Scientist: An exposed strand edge offers backbone hydrogen bonds, but a partner must also suit the greasy and charged side chains around it. That is the problem on this DUF4313 domain-containing protein from Candidatus Borkfalkia.

The target is: MISVRFFLKEGYPVSCELKDGENVFFGGVTAQGEFFCEKGVPYPEMMLRALVNKCMDGRIPVLFARDEWGVDLARFGFEREGGKYACPRERLRLPHDCEKAP

The starting 75-residue minibinder is: VYFVREKLNSDNFRELLEYAFEYSKKKGGEYKFWLFNIERKPSKEFLKKVEKTIKELKKKYGVPLKIALLYFEED

Here is the predicted structure of the unmutated complex.
Amino acid sequence: MISVRFFLKEGYPVSCELKDGENVFFGGVTAQGEFFCEKGVPYPEMMLRALVNKCMDGRIPVLFARDEWGVDLARFGFEREGGKYACPRERLRLPHDCEKAP
Amino acid sequence: VYFVREKLNSDNFRELLEYAFEYSKKKGGEYKFWLFNIERKPSKEFLKKVEKTIKELKKKYGVPLKIALLYFEED
Repeated sequence: MISVRFFLKEGYPVSCELKDGENVFFGGVTAQGEFFCEKGVPYPEMMLRALVNKCMDGRIPVLFARDEWGVDLARFGFEREGGKYACPRERLRLPHDCEKAP
Repeated sequence: VYFVREKLNSDNFRELLEYAFEYSKKKGGEYKFWLFNIERKPSKEFLKKVEKTIKELKKKYGVPLKIALLYFEED
């Protein structure tokens, strides 16, 4: 079973850890609003979705992400602006591919 | 990766888990990764029930889903 735990860390509006068995990987959102994760995280989309969900109800007005996540960021509301992606908080979304979602 | 926004609890966890297995089975075993929102850290007793249910559903549907639990632990 995998877990994504959110916690408080000084200097970081959002901090989380993805735990897969004994392996732990960190991620979050910087004070400047940039999504980040530890290099080598095995499930980057799981972490991304957890961060997007947290930020949708947060107070950071604009979120950013570098083109390093290996995920189609446009599906989550981001738009490319030069060397990275940006998304106003109100545009963030969690895409579902299921025919029926509960 | 699917993210189920409905909060998973003692009243609905079997329904939500079975939905995930049924959906994955219908899609030929695609959509192997499911993220469920548990607002707070789960108890040992609840985790045992969830793990037991996952084992039962894996046997019933024959698909190898990976289940992730999302929670917030303040302070």

How do they meet?

Colleague: The structures and outcomes here are all computed predictions, with no binding measurements behind them. The binder's third strand pairs with the backbone of target Ile2, Val4 and Phe6. Its other strands reach a target helix carrying Met46, Ala50 and Asn53, and its first helix meets the target's C-terminal tail.

Scientist: Binder Leu69, in the third strand, pairs with target Ile2 and Val4 and rests against Met1. What does L69K do?

Colleague: Predicted binding is weaker, and no reliable complex emerges. Lysine could supply the same backbone bonds, so the likely cost is a charge where leucine offers hydrophobic packing.

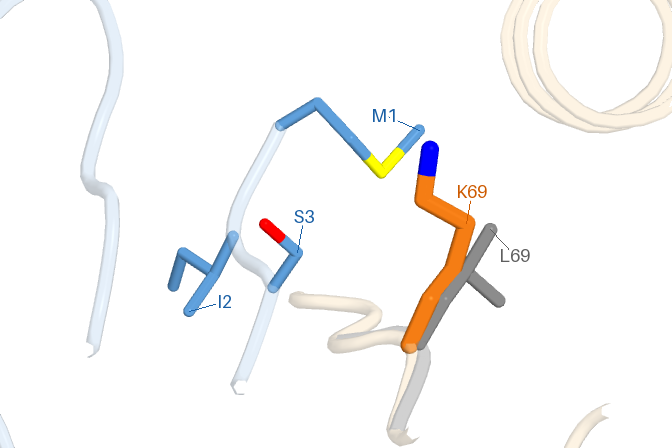
L69K beside target Met1, Ile2 and Ser3, with the old side chain gray, the new one orange and target residues blue. Here and below, any dashes link polar atoms that lie close in one sampled model; a bond that most other predictions lack is treated as absent in the text.

Scientist: And V1K/Y71H? Binder Val1 touches target Glu45, Met46 and Arg49, while Tyr71 pairs with target Val4 and Phe6 and leans on Arg5.

Colleague: Predicted binding is essentially unchanged, so the start remains the current lead. Lys1 only grazes target Asp97, and His71 keeps the Val4 and Arg5 contacts but loses the Phe6 bond. Gains elsewhere, including a hydrogen bond from binder Lys66 to target Tyr43, may compensate.

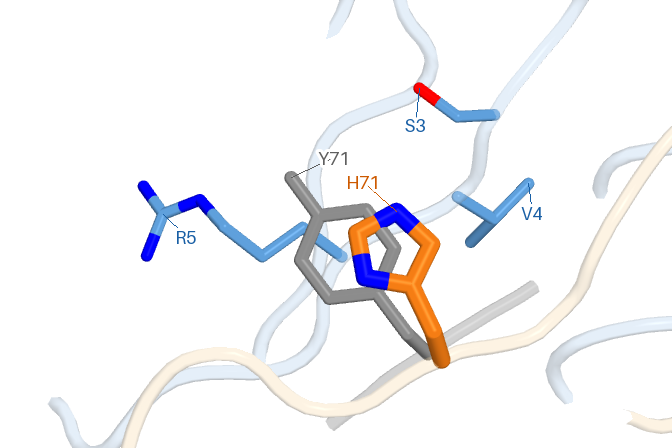
Y71H with target Ser3, Val4 and Arg5.

Scientist: In the binder's first and second strands, Tyr2 contacts target Asp97 and Cys98, and Phe33 contacts target Tyr43 and Met46. How does Y2A/F33L fare?

Colleague: It is predicted to be neutral and is not kept. Ala2 hardly reaches Asp97, while Leu33 retains both partners. Neither aromatic ring seems indispensable, though new contacts elsewhere could mask a loss.

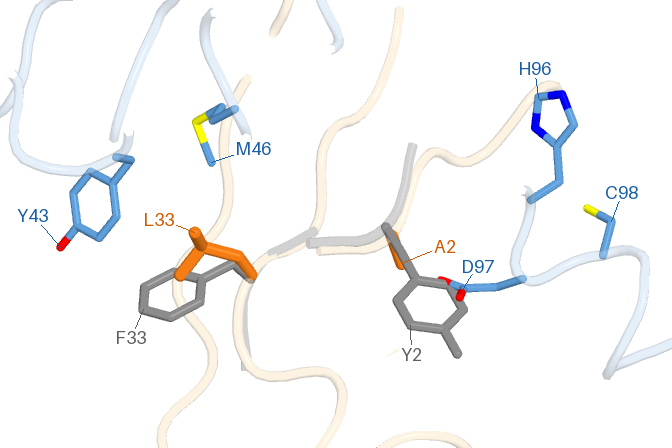
Y2A/F33L with target Tyr43, Met46, Asp97 and Cys98.

Scientist: What about Y71E/F72I? Binder Tyr71 lies against target Arg5, and its neighbor Phe72 against target Phe6 and Leu8.

Colleague: That design ranks worse and cannot be placed with confidence. Removing both rings may strip packing from the paired strand, but I cannot separate their effects.

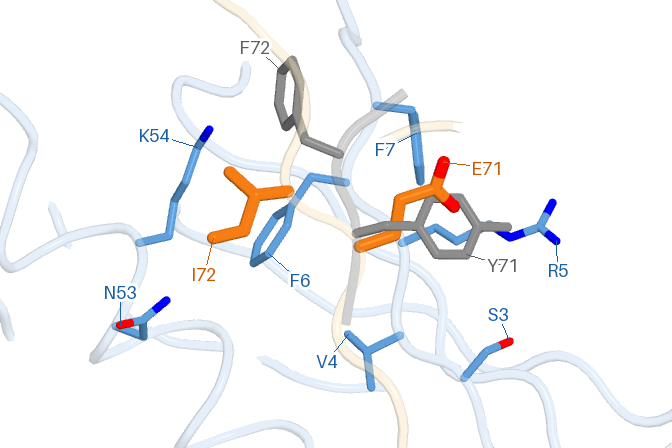
Y71E/F72I with target Val4, Arg5, Phe6 and Phe7.

Scientist: V1Y/Y19I/A68E changes binder Val1 by the target helix, Tyr19 against target Lys100, and Ala68 against target Ile2 and Met46. What happens?

Colleague: Predicted affinity falls, with no dependable arrangement to inspect. Glutamate between hydrophobic residues is a plausible cause, although either other mutation could contribute.

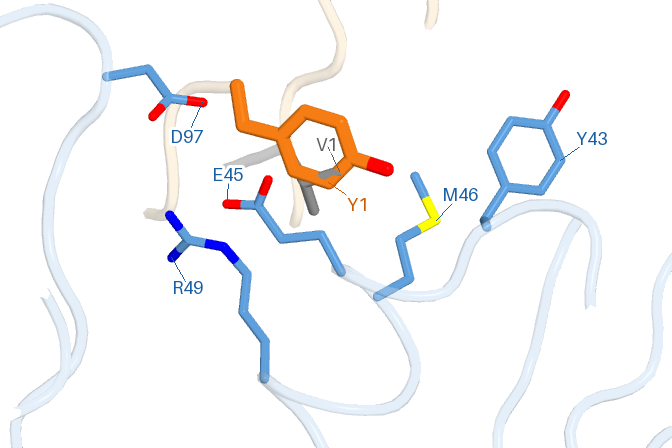
V1Y with target Glu45, Met46, Arg49 and Asp97.

Scientist: Consider L70E/E73D. Binder Leu70 sits on target Val4 and Phe6. Just past the strand, Glu73 forms a salt bridge with target Arg5 and a backbone bond with Phe6.

Colleague: Predicted binding is stronger, and this becomes the current lead. Both new residues preserve those contacts. Binder Phe33 gains target Ile2 and binder Phe72 gains target Phe7, while binder Leu35 leaves target Ala50. The sheet may settle differently, but neither mutation can take the credit alone.

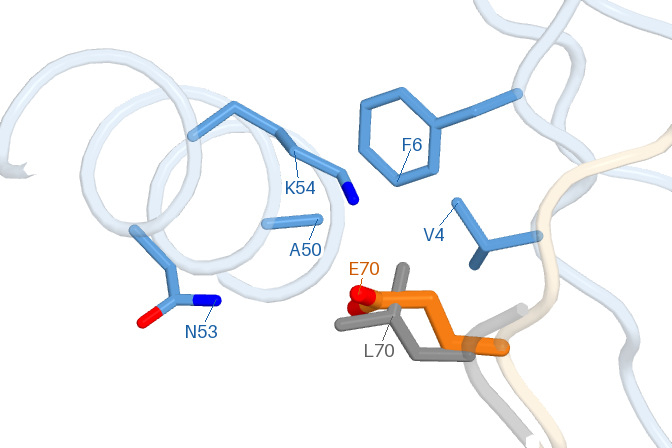
L70E with target Val4, Phe6, Asn53 and Lys54.

Scientist: Tyr23, in the binder's first helix, now touches target Cys98. What comes of Y23E?

Colleague: It ranks about level with the current lead, which stays. Glu23 makes no lasting target contact, suggesting that the tyrosine's contact contributes little.

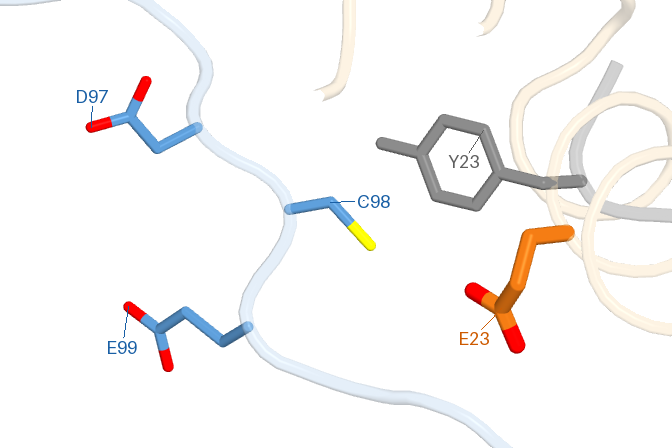
Y23E with target Asp97, Cys98 and Glu99.

Scientist: Back at binder Leu69, against target Met1, how does L69M do?

Colleague: Predicted binding is reduced. Met69 keeps the Met1 contact and the backbone bonds to target Ile2 and Val4, so the contacts do not explain it. Since lysine also loses here, leucine's branched shape may matter along with its hydrophobicity.

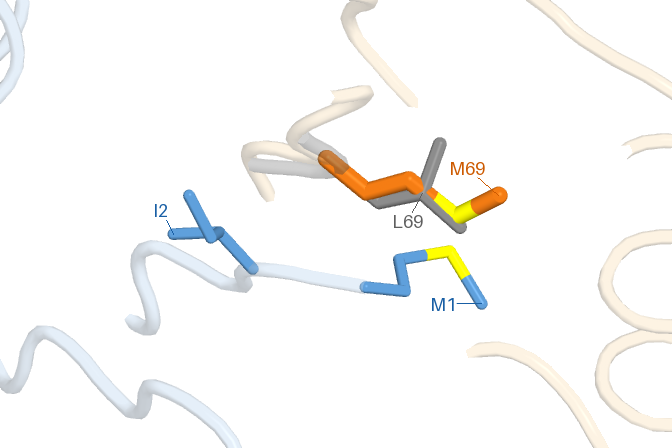
L69M with target Met1 and Ile2.

Scientist: In the current lead, Tyr19 of the first helix rests on target Pro102. What is the effect of Y19W?

Colleague: Predicted affinity rises, and the mutation is carried forward. Trp19 covers target Ala101 as well as Pro102. The larger ring probably gives these small nonpolar tail residues a broader surface to lie on.

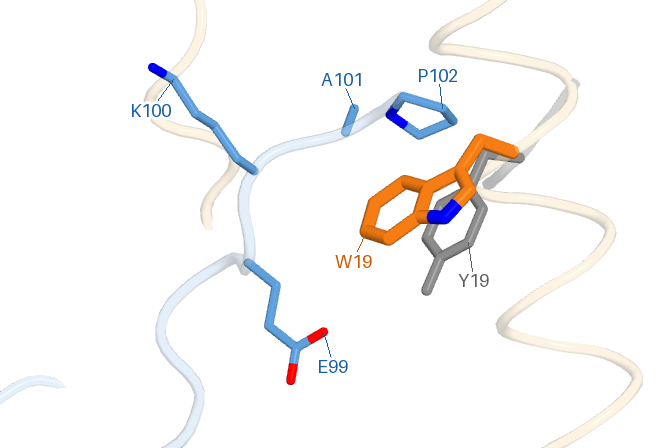
Y19W with target Lys100, Ala101 and Pro102.

Scientist: And V1N/I67V? Binder Val1 touches target Glu45 and Arg49, and Ile67 pairs with the backbone of target Ile2.

Colleague: The pair is predicted to be neutral and is left behind. Asn1 hydrogen-bonds to Glu45, perhaps offsetting the lost packing on Arg49. Val67 keeps the backbone bond, as suits another beta-branched residue in a strand.

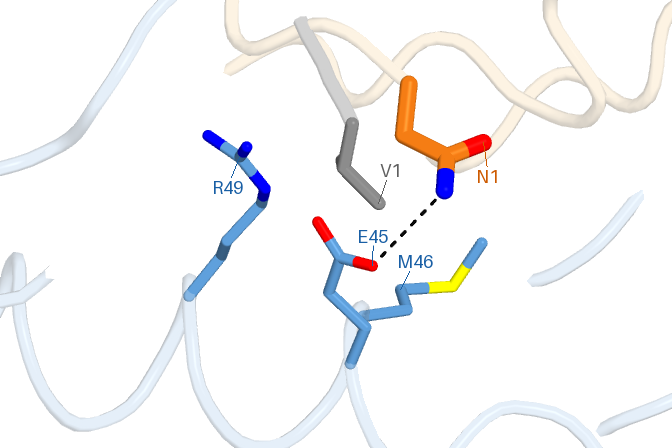
V1N with target Glu45, Met46 and Arg49.

Scientist: Lys66, early in the binder's third strand, only brushes target Tyr43. What does K66F give?

Colleague: Much weaker predicted binding, with no credible docking geometry. So slight an original contact does not explain the drop. Lysine may be useful here as a polar surface residue.

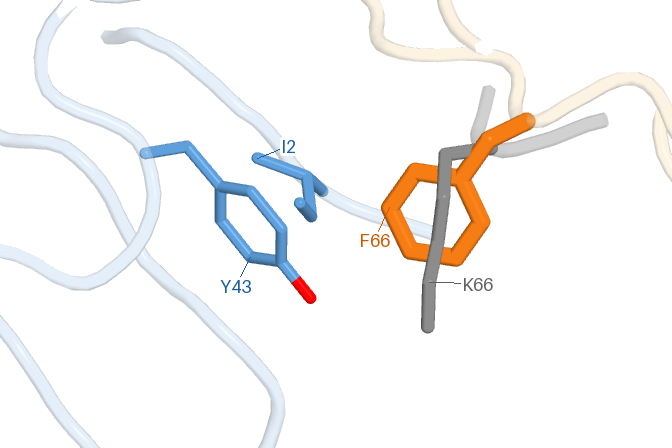
K66F with target Ile2 and Tyr43.

Scientist: Binder Glu70 lies across target Val4 and Phe6. How about E70Y?

Colleague: It ranks far worse. Tyr70 keeps both contacts and even adds a hydrogen bond to target Asn53, so the contacts alone would mislead. One possibility is that a bulky ring fits poorly between the target's strand and helix.

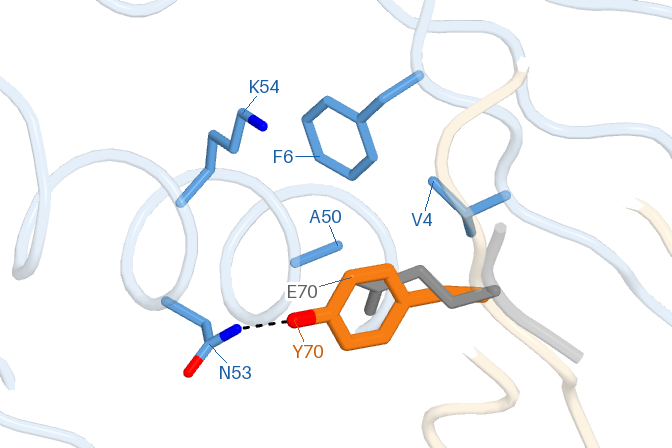
E70Y with target Val4, Phe6, Ala50 and Asn53.

Scientist: F3H/L35Y alters the binder's sheet, where Phe3 skims target Arg49, Asp97 and Cys98, and Leu35 now meets target Ala50. What follows?

Colleague: The combination is predicted to be deleterious. His3 just reaches Cys98, Tyr35 has no stable partner, and the binder's own Arg5 loses a hydrogen bond to target Asn53. More polar side chains may suit this face poorly, though the mutations are not isolated.

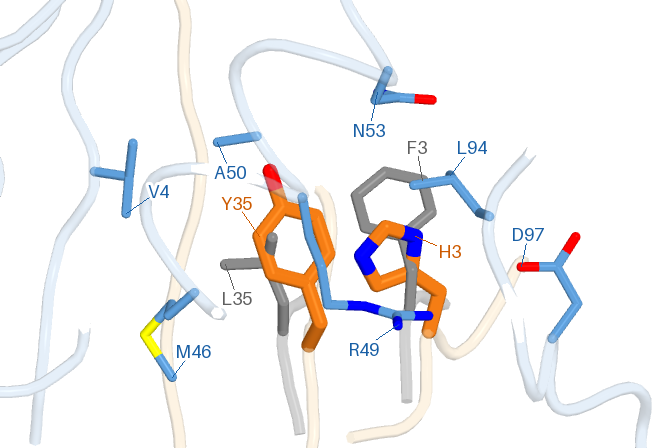
F3H/L35Y with target Met46, Arg49, Ala50 and Asn53.

Scientist: Take Y2E/E70V. Binder Tyr2 contacts target Asp97 and Cys98 and hydrogen-bonds to the backbone of Asp97 and Glu99. Binder Glu70 still sits on target Val4 and Phe6.

Colleague: Predicted binding is improved, making this the current lead. Glu2 keeps the packing and bonds to the Cys98 backbone, despite the like charge of Asp97 nearby. Val70 adds target Ala50 to its partners. A compact, strand-favoring side chain plausibly suits that hydrophobic patch, but the gain belongs to the pair.

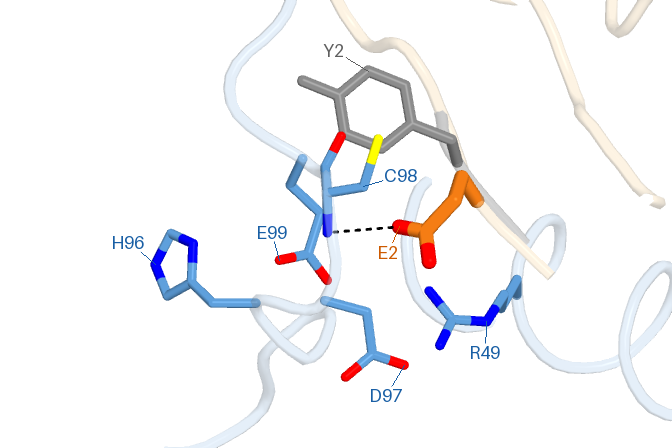
Y2E with target Arg49, Asp97, Cys98 and Glu99.

Scientist: Binder Ala68 faces target Ile2 and Met46 from the third strand. What does A68M do?

Colleague: Predicted affinity falls sharply. Met68 additionally reaches target Val4 and Leu18, but binder Asp73 loses its salt bridge to target Arg5, and binder Val1 its backbone bond to target Arg49. The longer side chain may wedge the surfaces apart, which would also fit the earlier design containing A68E.

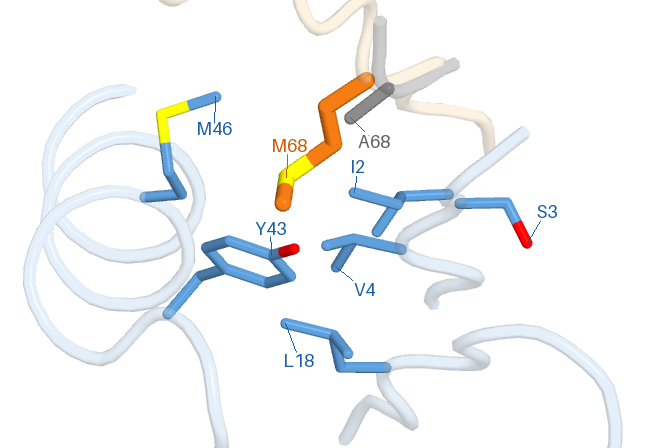
A68M with target Ile2, Val4, Leu18 and Met46.

Scientist: What about K26R? Lys26, in the binder's first helix, has no persistent target contact.

Colleague: Predicted binding is about the same, and lysine stays. Arg26 finds no steady partner either, as one might expect from a charge-preserving swap away from the interface.

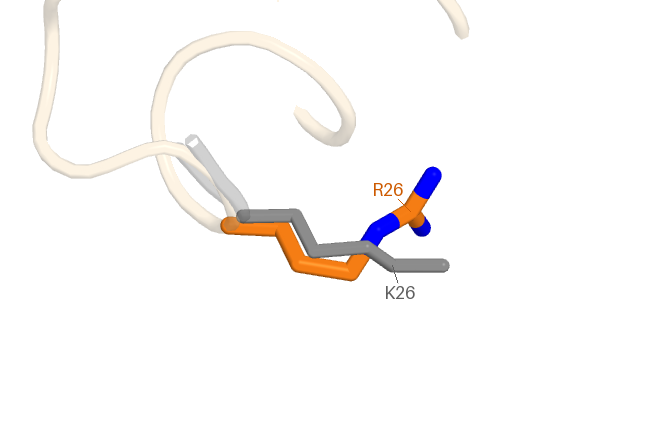
K26R, with no target residue near enough to draw.

Scientist: And E6K/R14I/I67V? In the binder, loop residue Glu6 grazes target Pro102, helical Arg14 has no steady contact, and Ile67 pairs with target Ile2.

Colleague: This design ranks better and becomes the current lead. Neither Lys6 nor Ile14 holds onto the target, and Val67 keeps its backbone bond. Binder Arg5 gains packing against target Asn53 and Met56, while binder Trp19 and Val70 lose target Cys98 and Ala50, respectively. The benefit may be indirect, and the contacts do not reveal which mutation supplies it.

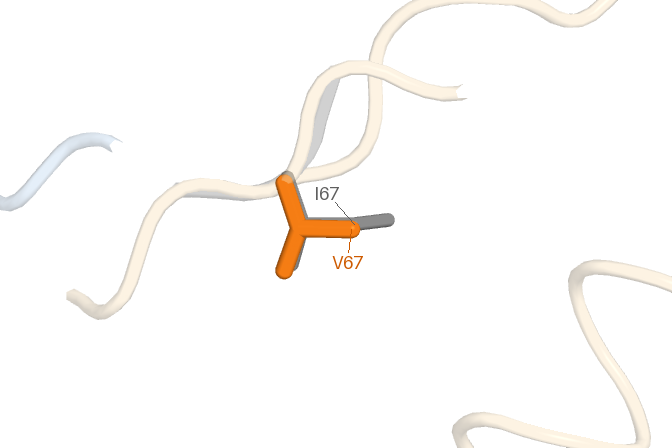
I67V, with no target residue close enough to show.

Scientist: How does V1N/K26R fare here? Binder Val1 touches target Glu45 and Arg49, with a backbone bond to the latter, while Lys26 remains out of contact.

Colleague: Predicted binding is weaker, so neither is kept. Asn1 bonds to target Glu45 and Asp97 but gives up Arg49, and Arg26 still has no partner. Losing Arg49 may be the cost. Both mutations appear in earlier neutral designs, so their effects seem to depend on context.

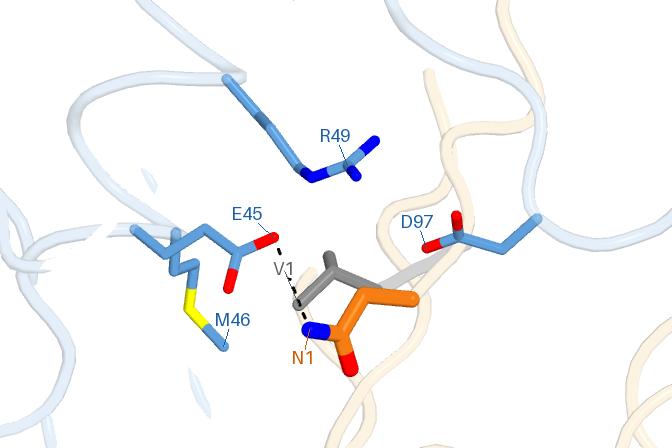
V1N with target Glu45, Met46, Arg49 and Asp97.

Scientist: Which design is best overall?

Colleague: The one carrying Y2E/E6K/R14I/Y19W/I67V/L70V/E73D relative to the start. It ranks far better than the starting design, and its interface is predicted with confidence.

Its sequence is: VEFVRKKLNSDNFIELLEWAFEYSKKKGGEYKFWLFNIERKPSKEFLKKVEKTIKELKKKYGVPLKVALVYFDED

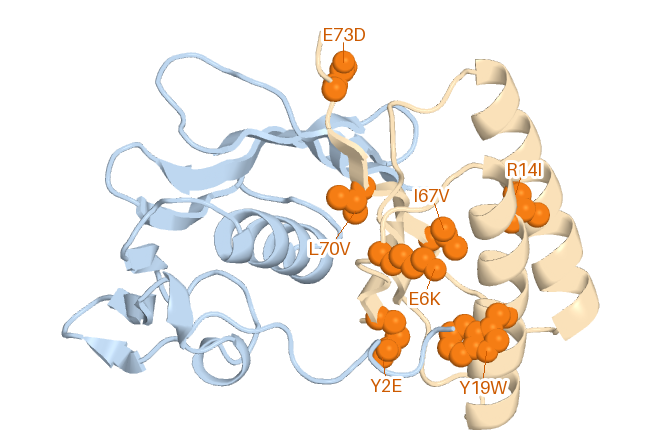
The whole final complex, with the target pale blue, the binder pale orange and side chains that differ from the start as orange spheres.

Scientist: What does this target want from a binder, then?

Colleague: The predictions favor a strand and adjoining loop, binder residues 67 to 73, paired with the backbone of target Ile2, Val4 and Phe6. Along it they favor a beta-branched residue at 67, tiny alanine at 68 and leucine at 69 against target Met1. The best design has compact valine at 70, aromatics at 71 and 72, and an acid at 73 for target Arg5, though support for those choices comes from combined mutations.

Around that strand, hydrophobic binder residues 1, 3, 33 and 35 cover the target helix, and binder Arg5 hydrogen-bonds to target Asn53. At the target's tail, the predictions favor a broad ring at binder position 19, where tryptophan is beneficial by itself.

They disfavor methionine at 68, lysine or methionine at 69, tyrosine at 70, phenylalanine at 66, and replacing the rings at 71 and 72 with glutamate and isoleucine. Met68 and Tyr70 both add contacts while predicted binding drops steeply, so a side chain here appears to need the proper size more than extra reach.